# Fitting a minibinder to a strand edge and its neighboring loop

An exposed β-strand edge offers backbone hydrogen bonds that water can already satisfy. To profit from them, a binder must line up its own backbone while fitting side chains against a mixed surface of hydrophobic and charged groups. That is the problem posed by this site on the RNA-binding protein snRNP from the Bacteroidota/Chlorobiota group.

The target sequence, possibly one domain of the protein, is: MEEDKNLKYFRIFPLENGFEVWAGKHSDANDLLSFKYTKQNDLWFHVRGTSGSHTILKIPEDFEGVIPKDYIKTAAEICAFYSKAKNAKTVPVAYTEGKNVSKYKGAKSGSVVIKGEKVIKVQPGIPV

The starting 64-residue minibinder is: QEEESEEELEIEELRAEVKAAFEGNEDALLEFIDRFMTDSGVSAPLKIAFFELLKEHGITIIDN

Co-folded model of the target and the binder:
Amino acid sequence: MEEDKNLKYFRIFPLENGFEVWAGKHSDANDLLSFKYTKQNDLWFHVRGTSGSHTILKIPEDFEGVIPKDYIKTAAEICAFYSKAKNAKTVPVAYTEGKNVSKYKGAKSGSVVIKGEKVIKVQPGIPV
Amino acid sequence: QEEESEEELEIEELRAEVKAAFEGNEDALLEFIDRFMTDSGVSAPLKIAFFELLKEHGITIIDN
């Protein structure tokens, strides 16, 4: 089994029950994460109104049911931590399903179009 | 008699174009967004209106 050399471009935070949070380290990594490593039912996160990582809540393949709100909150907190809003007290973070994330032809690296966003307000932070 | 500014007429034309692109397929919408976002001649008020019109249709541009 060959090692995936692209994984070094992502920050990966294991959660409970097989969920993971992946965050891109820079704009090219963000595109790679969003369009190669994001499944249609994963959740995609980005801070509103400023620059930041593309952050993915990776859904286990066998998972059925409602995604726990605490996992959504944790993913949003990590997303805000890896953004220009890192030092703000409360950050609005947009999220949507991976199938709702697209890129137009002339878009610069890290720029995307999303549909059906939801917003959660969080304090930036990473799990310790 | 009320007169519309040139800017207001441009925004109303843009509204119709966004509606038509949104009612098309996803490729048509992305192609329209591509043309608009890569046009260096678009005024700041028109860009703001464009983003707001997209938002009315549930579309957000993340411009990093």

The binder's short strand, residues 59 to 62, pairs with the target strand running from Val112 to Lys115. Its second helix lies against the target loop around Tyr104. All structures and binding effects here are computed, not measured. Each design makes a few swaps in the parent, meaning the best sequence so far.

## The strand and the helix beside it

Design 1. When introduced into this binder, p.Ile33Glu and p.Ile59Leu are predicted to impair binding severely. In the parent, helix residue Ile33 rests against target Tyr104 and Val113, and strand residue Ile59 against target Lys115. The variant has no reliable bound structure. Burying a carboxylate on a hydrophobic patch is a plausible cost, although the leucine may contribute.

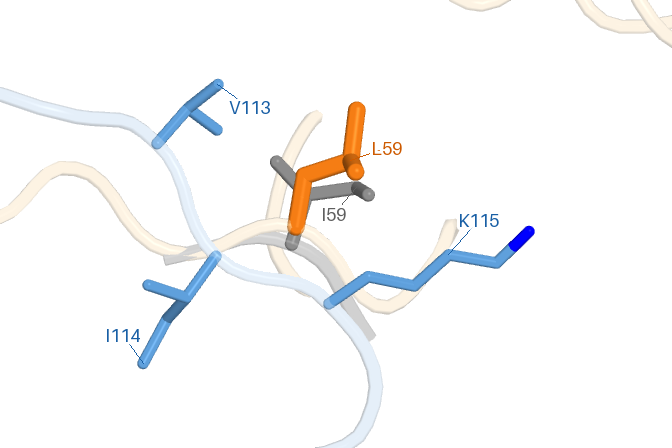
The swap p.Ile59Leu near target Val113, Ile114 and Lys115, with the old side chain gray, the new one orange and target residues blue. Only one of the repeated predictions is pictured each time, with dashes for its possible hydrogen bonds; the discussion ignores those that don't recur across predictions.

Design 2. Checked in silico, p.Met37Tyr with p.Ile62Leu looks like a major downgrade. The parent's Met37 leans from the helix onto target Tyr104, while its Ile62 nestles among target Trp44, His46, Val112 and Ile114. No dependable complex emerges. Tyrosine may be too rigid a substitute for methionine, or leucine may lack the β-branched shape that suits a strand.

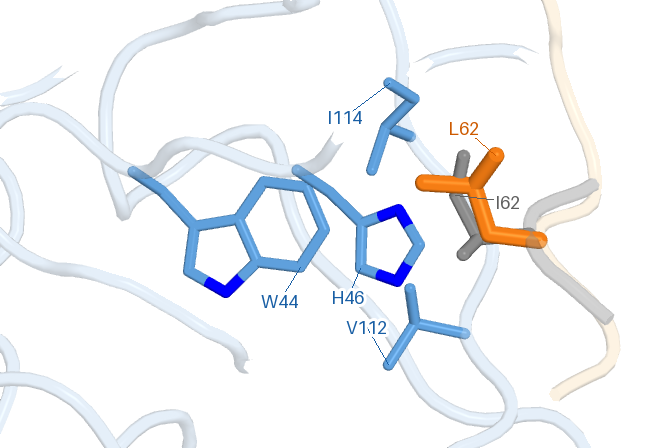
The swap p.Ile62Leu among target Trp44, His46, Val112 and Ile114.

Design 3. Grafting p.Thr60Phe, p.Ile61Trp and p.Ile62Tyr onto the parent greatly loosens its modelled grip. Binder Thr60 originally pairs its backbone with target Ile114 and hydrogen-bonds to Glu117, while binder Ile61 only grazes target Val112 and Val113. Consecutive aromatic rings probably overcrowd the strand, but their placement is too uncertain to identify a clash.

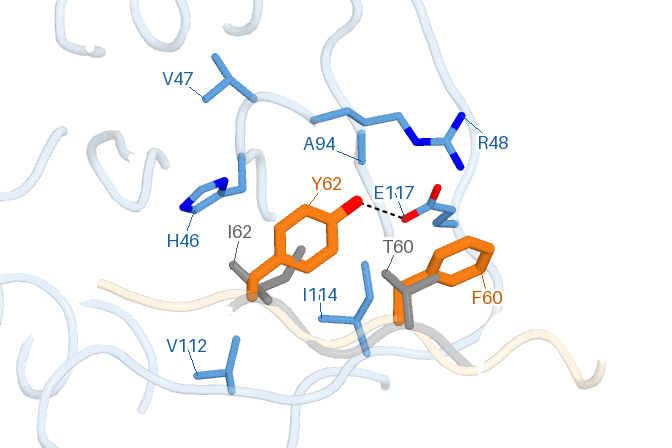
The swaps p.Ile62Tyr and p.Thr60Phe near target His46, Arg48, Ile114 and Glu117.

Design 4. As a result of p.Glu10Thr and p.Asp63Leu, predicted affinity increases. Binder loop position 10 makes no lasting target contact before or after. In the binder's tail, Asp63 gives up a salt bridge to target Lys108 and a hydrogen bond to Ser111, which leucine merely brushes. Binder Asn64 also loses hydrogen bonds to target Lys108 and Gly110. These contacts do not explain the gain, and neither swap can take sole credit. Both carry forward in the new parent.

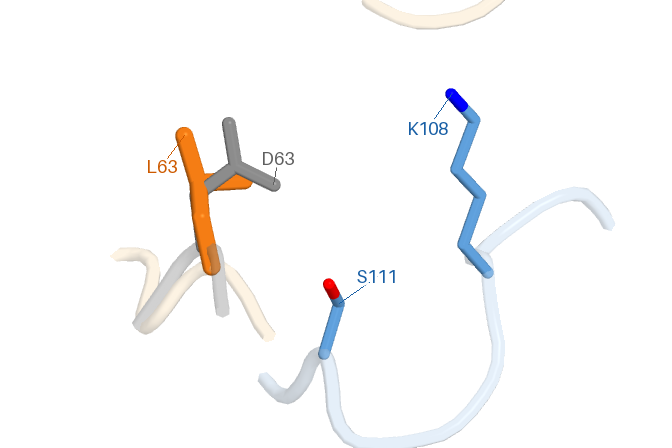
The swap p.Asp63Leu beside target Lys108 and Ser111.

Design 5. The variant with p.Ile33Leu, p.Asp34Ile and p.Ile59Ala shows a large predicted affinity loss. On the parent's helix, Asp34 lies against target Tyr104 and Lys105 and hydrogen-bonds to the Gly106 backbone. An isoleucine side chain cannot make that bond, Leu33 reshapes a hydrophobic contact, and Ala59 offers little surface to target Lys115. Without a trustworthy bound model, each remains a possible cause.

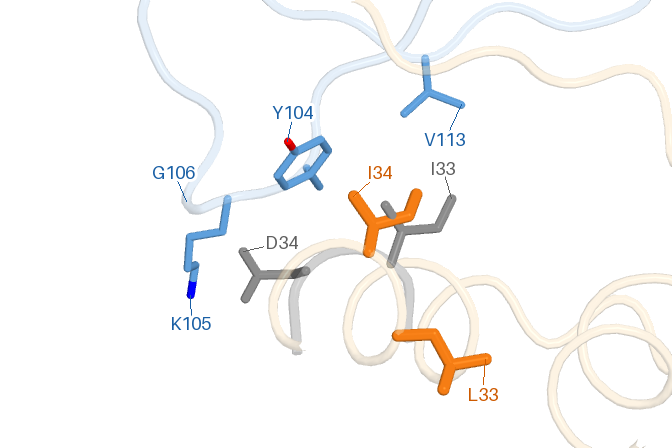
The swaps p.Asp34Ile and p.Ile33Leu, laid onto the parent's pose, near target Tyr104, Lys105, Gly106 and Val113.

## The strand and its flanking loops

Design 6. The binder is altered by p.Ile59Phe and p.Thr60Phe, and its computed grip is thereby greatly loosened. Phe59 reaches target Val113 as well as Lys115. Phe60 keeps the backbone bond to target Ile114 but replaces the hydrogen bond to Glu117 with packing. Touching more of the target need not mean fitting it better, and the rings may be too bulky here.

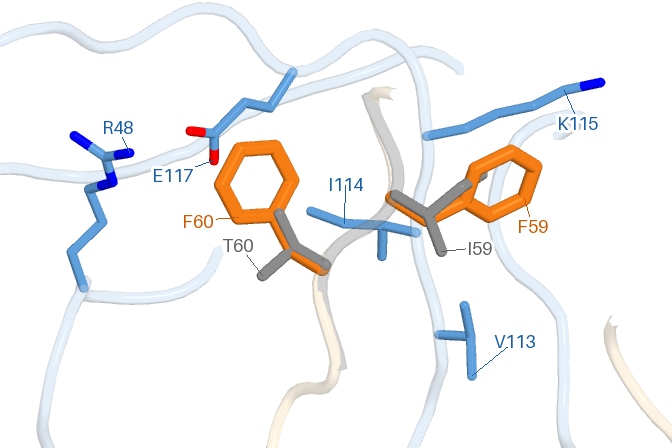
The swaps p.Thr60Phe and p.Ile59Phe near target Val113, Ile114, Lys115 and Glu117.

Design 7. When introduced together, p.Lys55Ile and p.Leu63Ala impair predicted binding. Lys55, in the binder's third helix, sits near the likewise positive target Arg48, whereas Ile55 makes no persistent contact. Ala63 skims target Ser111, as leucine does. Relieving repulsion ought to help, so the contacts leave this loss unexplained.

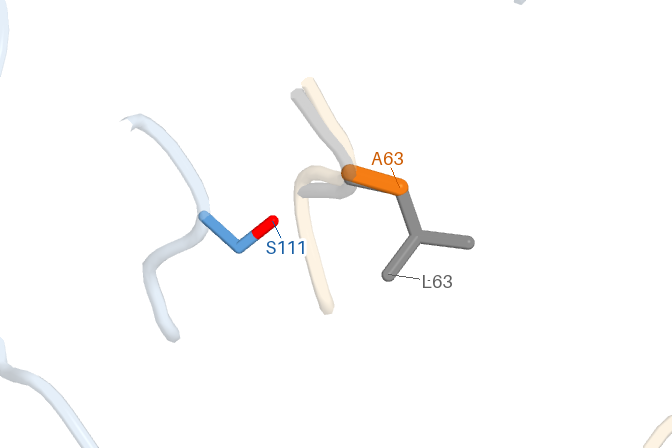
The swap p.Leu63Ala beside target Ser111.

Design 8. Assessed computationally, p.Met37Phe with p.Gly58Gln looks like a steep downgrade. The parent's Gly58, in the loop entering the strand, forms a backbone hydrogen bond with target Gly116. The variant cannot be placed with confidence. Glutamine may resist the local turn, or phenylalanine may fit target Tyr104 less well than flexible methionine.

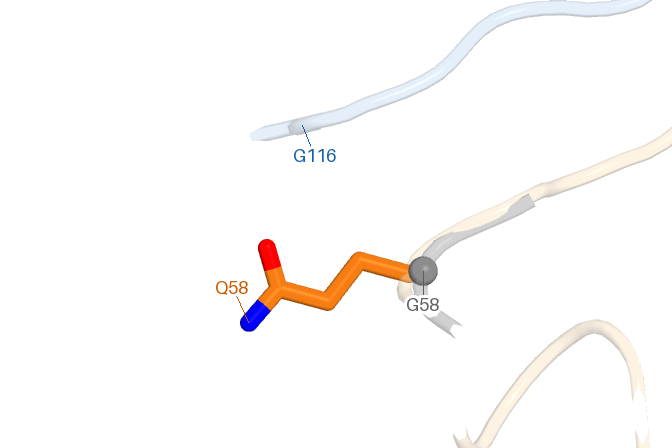
The swap p.Gly58Gln beside target Gly116.

Design 9. Grafting p.Gly58Asn, p.Ile59Val and p.Thr60Ile onto the parent improves its predicted grip. Asn58 and Ile60 preserve the backbone bonds to target Gly116 and Ile114, and Val59 still meets target Lys115. Ile60 now rests against target Glu117, giving up threonine's hydrogen bond there and its packing against Ile114. Asparagine tolerates many turns typical of glycine, and valine and isoleucine favor strands, so the combination may steady the pairing. This design becomes the parent.

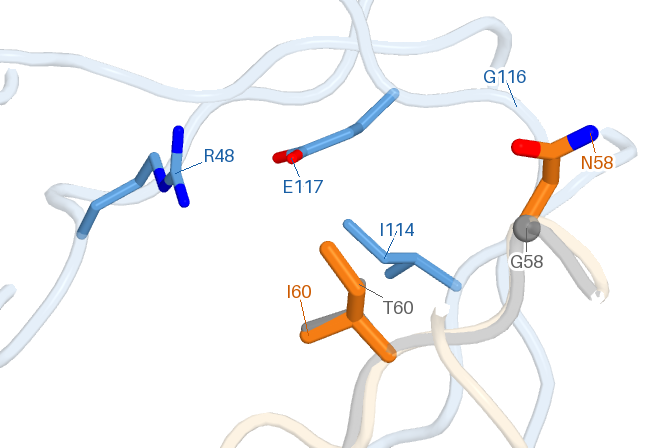
The swaps p.Thr60Ile and p.Gly58Asn near target Arg48, Ile114, Gly116 and Glu117.

## The tail and the helix face

Design 10. As a result of p.Asp34Ser, p.Ile61Val and p.Asn64Gly, expected affinity decreases. Ser34 stays against the target loop but bonds to the backbone of Lys105 instead of Gly106. Val61 keeps isoleucine's light contacts. Terminal Gly64 retains a backbone bond to target Ser111 but loses the packing against Gly110. Either the shifted bond or the lost packing could matter.

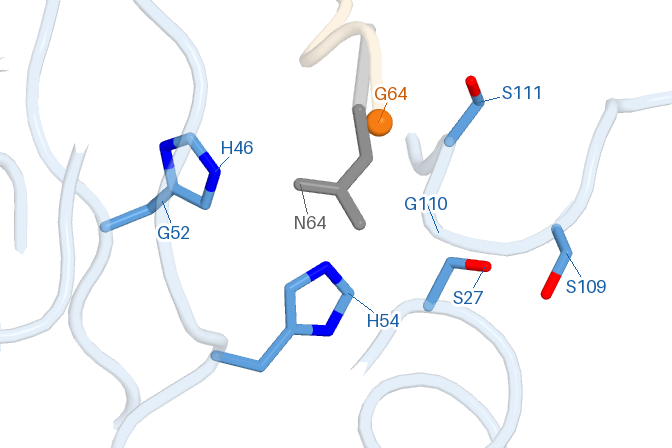
The swap p.Asn64Gly near target His46, Gly52, Gly110 and Ser111.

Design 11. The variant with p.Leu30Met, p.Ile33Phe and p.Asn64Val shows a large loss of predicted affinity. In the parent, Leu30 touches target Ser102 and joins binder Ile33 in covering target Val113. No convincing bound arrangement is found. Longer or bulkier side chains may disturb this helix face, and valine also removes the tail's side-chain amide.

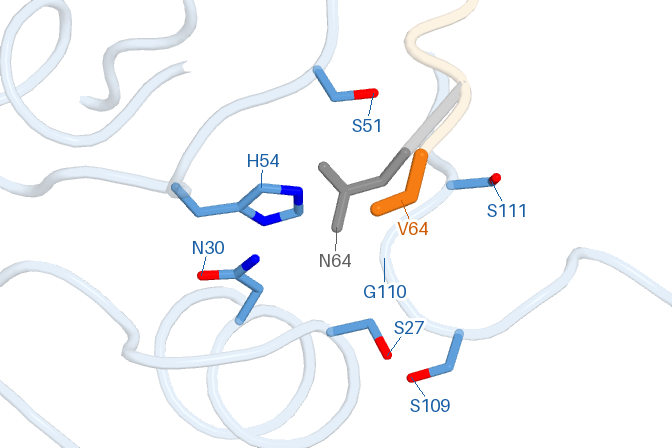
The swap p.Asn64Val near target Ser27, His54, Gly110 and Ser111.

Design 12. The binder is altered by p.Glu26Ala and p.Leu63Ile, which loosen its modelled grip. Helix position 26 loses a faint contact with target Ser102. Ile63 still brushes target Ser111, but not Tyr104, which Leu63 just reaches in this parent. Such marginal changes offer only a weak explanation.

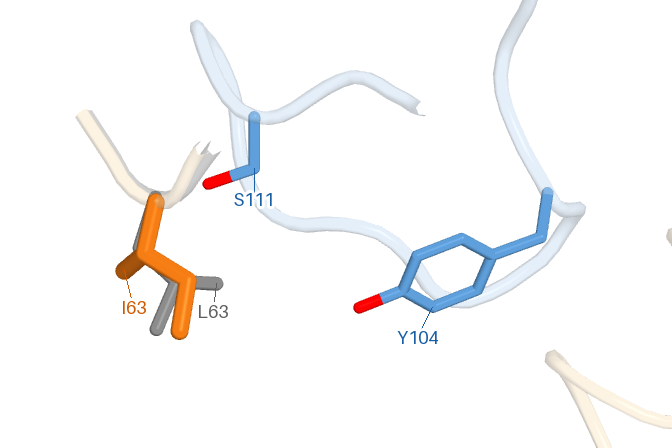
The swap p.Leu63Ile near target Tyr104 and Ser111.

Design 13. When introduced into the parent, p.Glu26Ser, p.Ile61Asp and p.Leu63Ile are expected to impair binding severely. All three original residues touch the target only lightly, yet the variant has no well-defined binding mode. Aspartate is a reasonable suspect: it forms strands poorly and would bring charge near target Tyr104, Val112 and Val113.

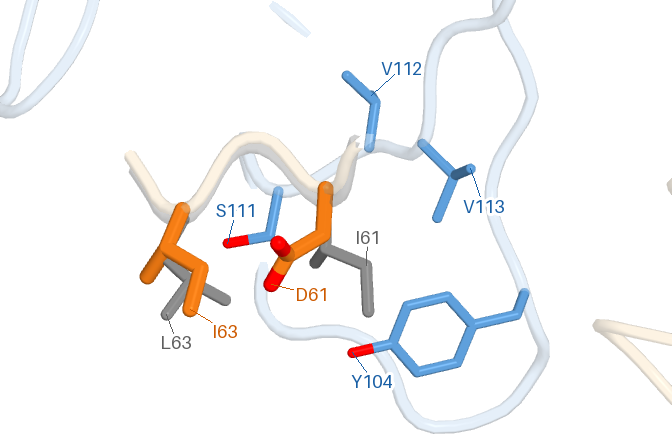
The swaps p.Ile61Asp and p.Leu63Ile near target Tyr104, Ser111, Val112 and Val113.

Design 14. Checked in silico, the combination of p.Leu30Pro, p.Ile60Thr and p.Leu63Pro looks like a major downgrade. The new contacts cannot be established. Threonine at binder position 60 pairs with target Ile114 in earlier parents, so the prolines are likelier causes. Pro30 in particular removes a backbone hydrogen-bond donor from the helix that covers target Val113.

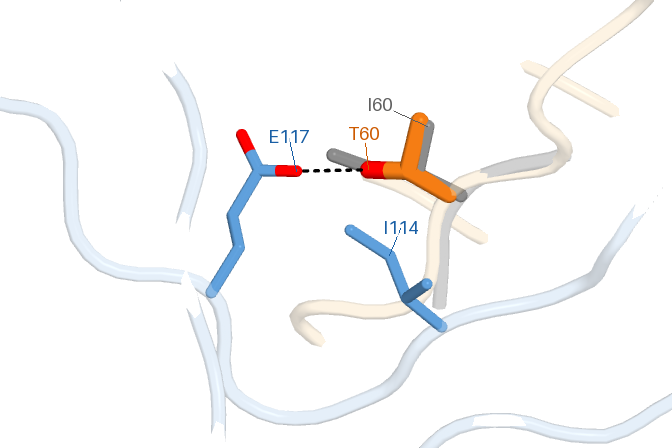
The swap p.Ile60Thr beside target Ile114 and Glu117.

Design 15. Grafting p.Glu26Phe and p.Ile61Val onto the parent loosens its computed grip. Phe26 exchanges a glancing contact with target Ser102 for packing against Lys115, Val61 keeps the same neighbors, and binder Asn64 gains a hydrogen bond to the target Ser109 backbone. The contacts do not account for the loss. Design 10 shares Val61, but neither design isolates it.

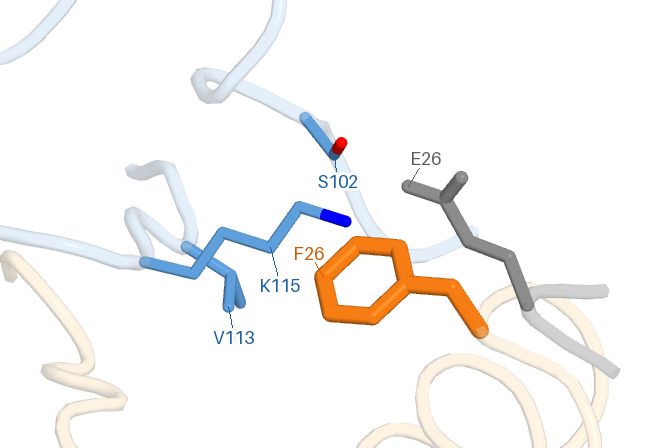
The swap p.Glu26Phe near target Ser102, Val113 and Lys115.

## Side chains along the paired strands

Design 16. As a result of p.Asn58Tyr, p.Val59Trp and p.Ile62His, predicted affinity falls sharply. These binder positions normally hold both ends of the pairing, at target Gly116, Lys115 and Val112. The complex is now uncertain. Large rings may crowd the strand's entrance, while polar histidine probably suits target Val112 and Ile114 less well than isoleucine.

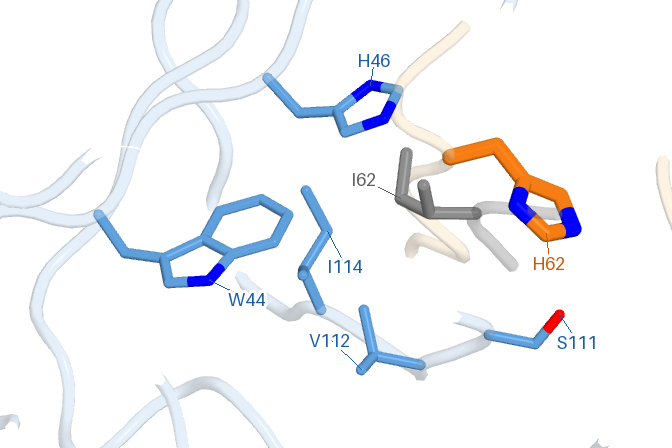
The swap p.Ile62His, laid onto the parent's pose, near target Trp44, His46, Val112 and Ile114.

Design 17. The variant with p.Ile60Val, p.Ile62Trp and p.Asn64Thr shows a large computed affinity loss. Their backbone bonds survive, and Thr64 keeps the tail's contacts. However, Val60 no longer reaches target Glu117, and Trp62 trades packing against target His46 and Val112 for Trp44 and Arg48. This suggests that backbone pairing needs well-fitted side chains to pay off.

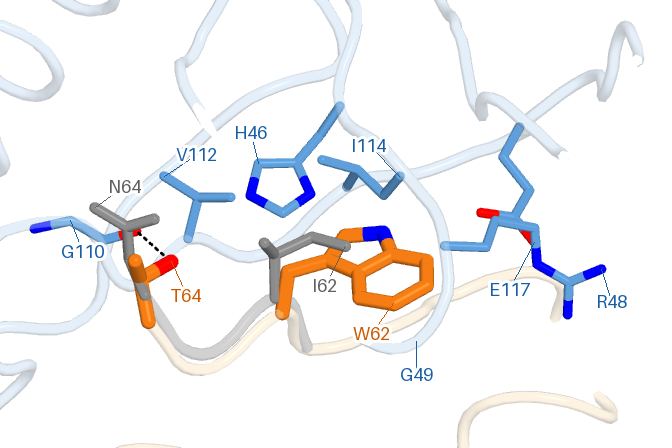
The swaps p.Ile62Trp and p.Asn64Thr near target His46, Arg48, Gly110, Val112 and Ile114.

Design 18. The binder is altered by p.Met37Glu and p.Ile60Phe, and its predicted grip is thereby much loosened. Glu37 stays against target Tyr104 and adds a hydrogen bond to it, while Phe60 adds packing against target Ile114. The loss is not evident from these contacts. Stripping water from glutamate may cost more than its bond repays, and Phe60 also accompanies the large losses of designs 3 and 6.

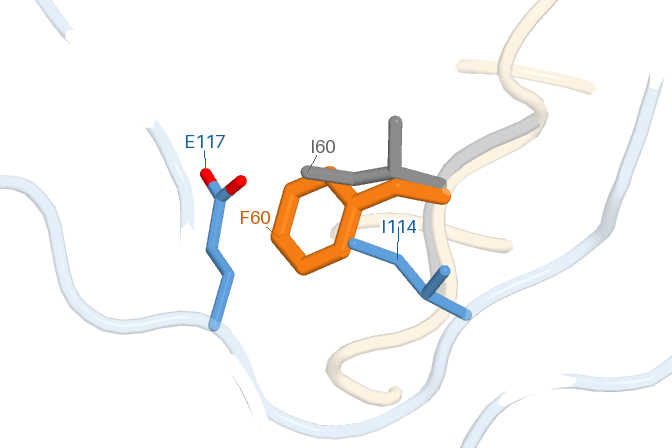
The swap p.Ile60Phe beside target Ile114 and Glu117.

Design 19. Evaluated computationally, p.Glu26Leu with p.Asn58Ser and p.Ile61Asn looks like a severe downgrade. No reliable geometry is available for comparison. Serine may alter the turn facing target Gly116, while Asn61, like Asp61 before it, puts a polar residue with little strand preference beside target Val112 and Val113. The part played by Leu26 is unknown.

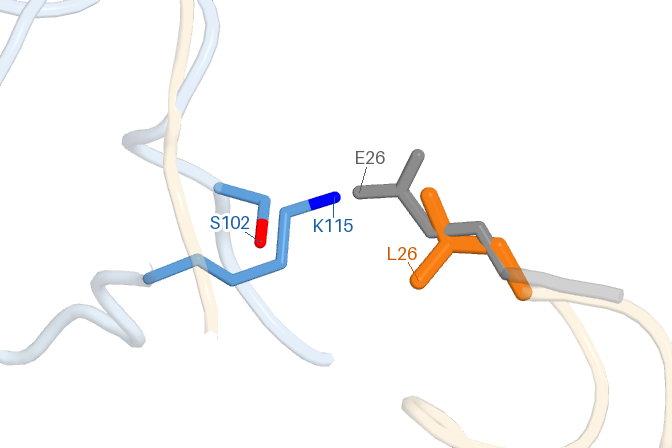
The swap p.Glu26Leu, laid onto the parent's pose, near target Ser102 and Lys115.

## The interface as a whole

Design 9 is the best overall, with a confidently modelled interface and better predicted binding than the start. It carries p.Glu10Thr, p.Gly58Asn, p.Ile59Val, p.Thr60Ile and p.Asp63Leu.

Its sequence is: QEEESEEELTIEELRAEVKAAFEGNEDALLEFIDRFMTDSGVSAPLKIAFFELLKEHNVIIILN

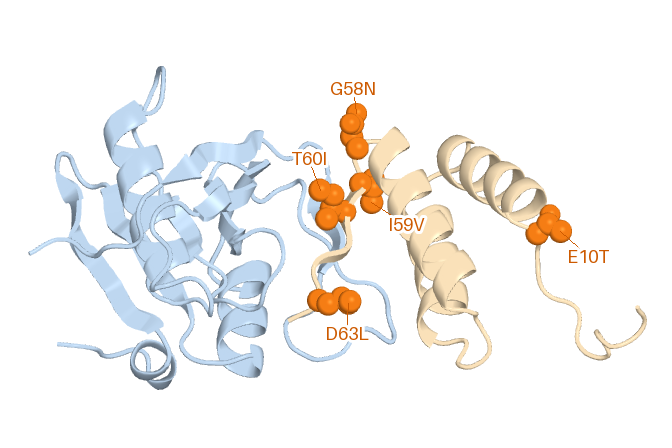
The final complex, with the target pale blue, the binder pale orange and side chains that differ from the start as orange spheres.

The predictions favor a binder whose backbone at positions 58, 60 and 62 pairs with target Gly116, Ile114 and Val112. A turn-compatible asparagine or glycine at 58 leads into β-branched aliphatic residues: Val59 against target Lys115, Ile60 against target Glu117, a lightly engaged Ile61, and Ile62 among target His46, Val112 and Ile114. In the tail, Asn64 lies against target Gly110 and bonds to Ser111, while the salt bridge from position 63 appears dispensable.

On the helix, the favored design keeps nonaromatic, hydrophobic Leu30, Ile33 and Met37 over target Val113 and Tyr104, with binder Asp34 accepting a hydrogen bond from the target's Gly106 backbone.

Because the swaps come in groups, these preferences remain inferences. Taken together, the predictions argue against aromatic rings along the strand, polar residues at 61, and charge, rings or proline on the helix's hydrophobic face. They favor compact side chains that fit, even where larger ones would touch more of the target.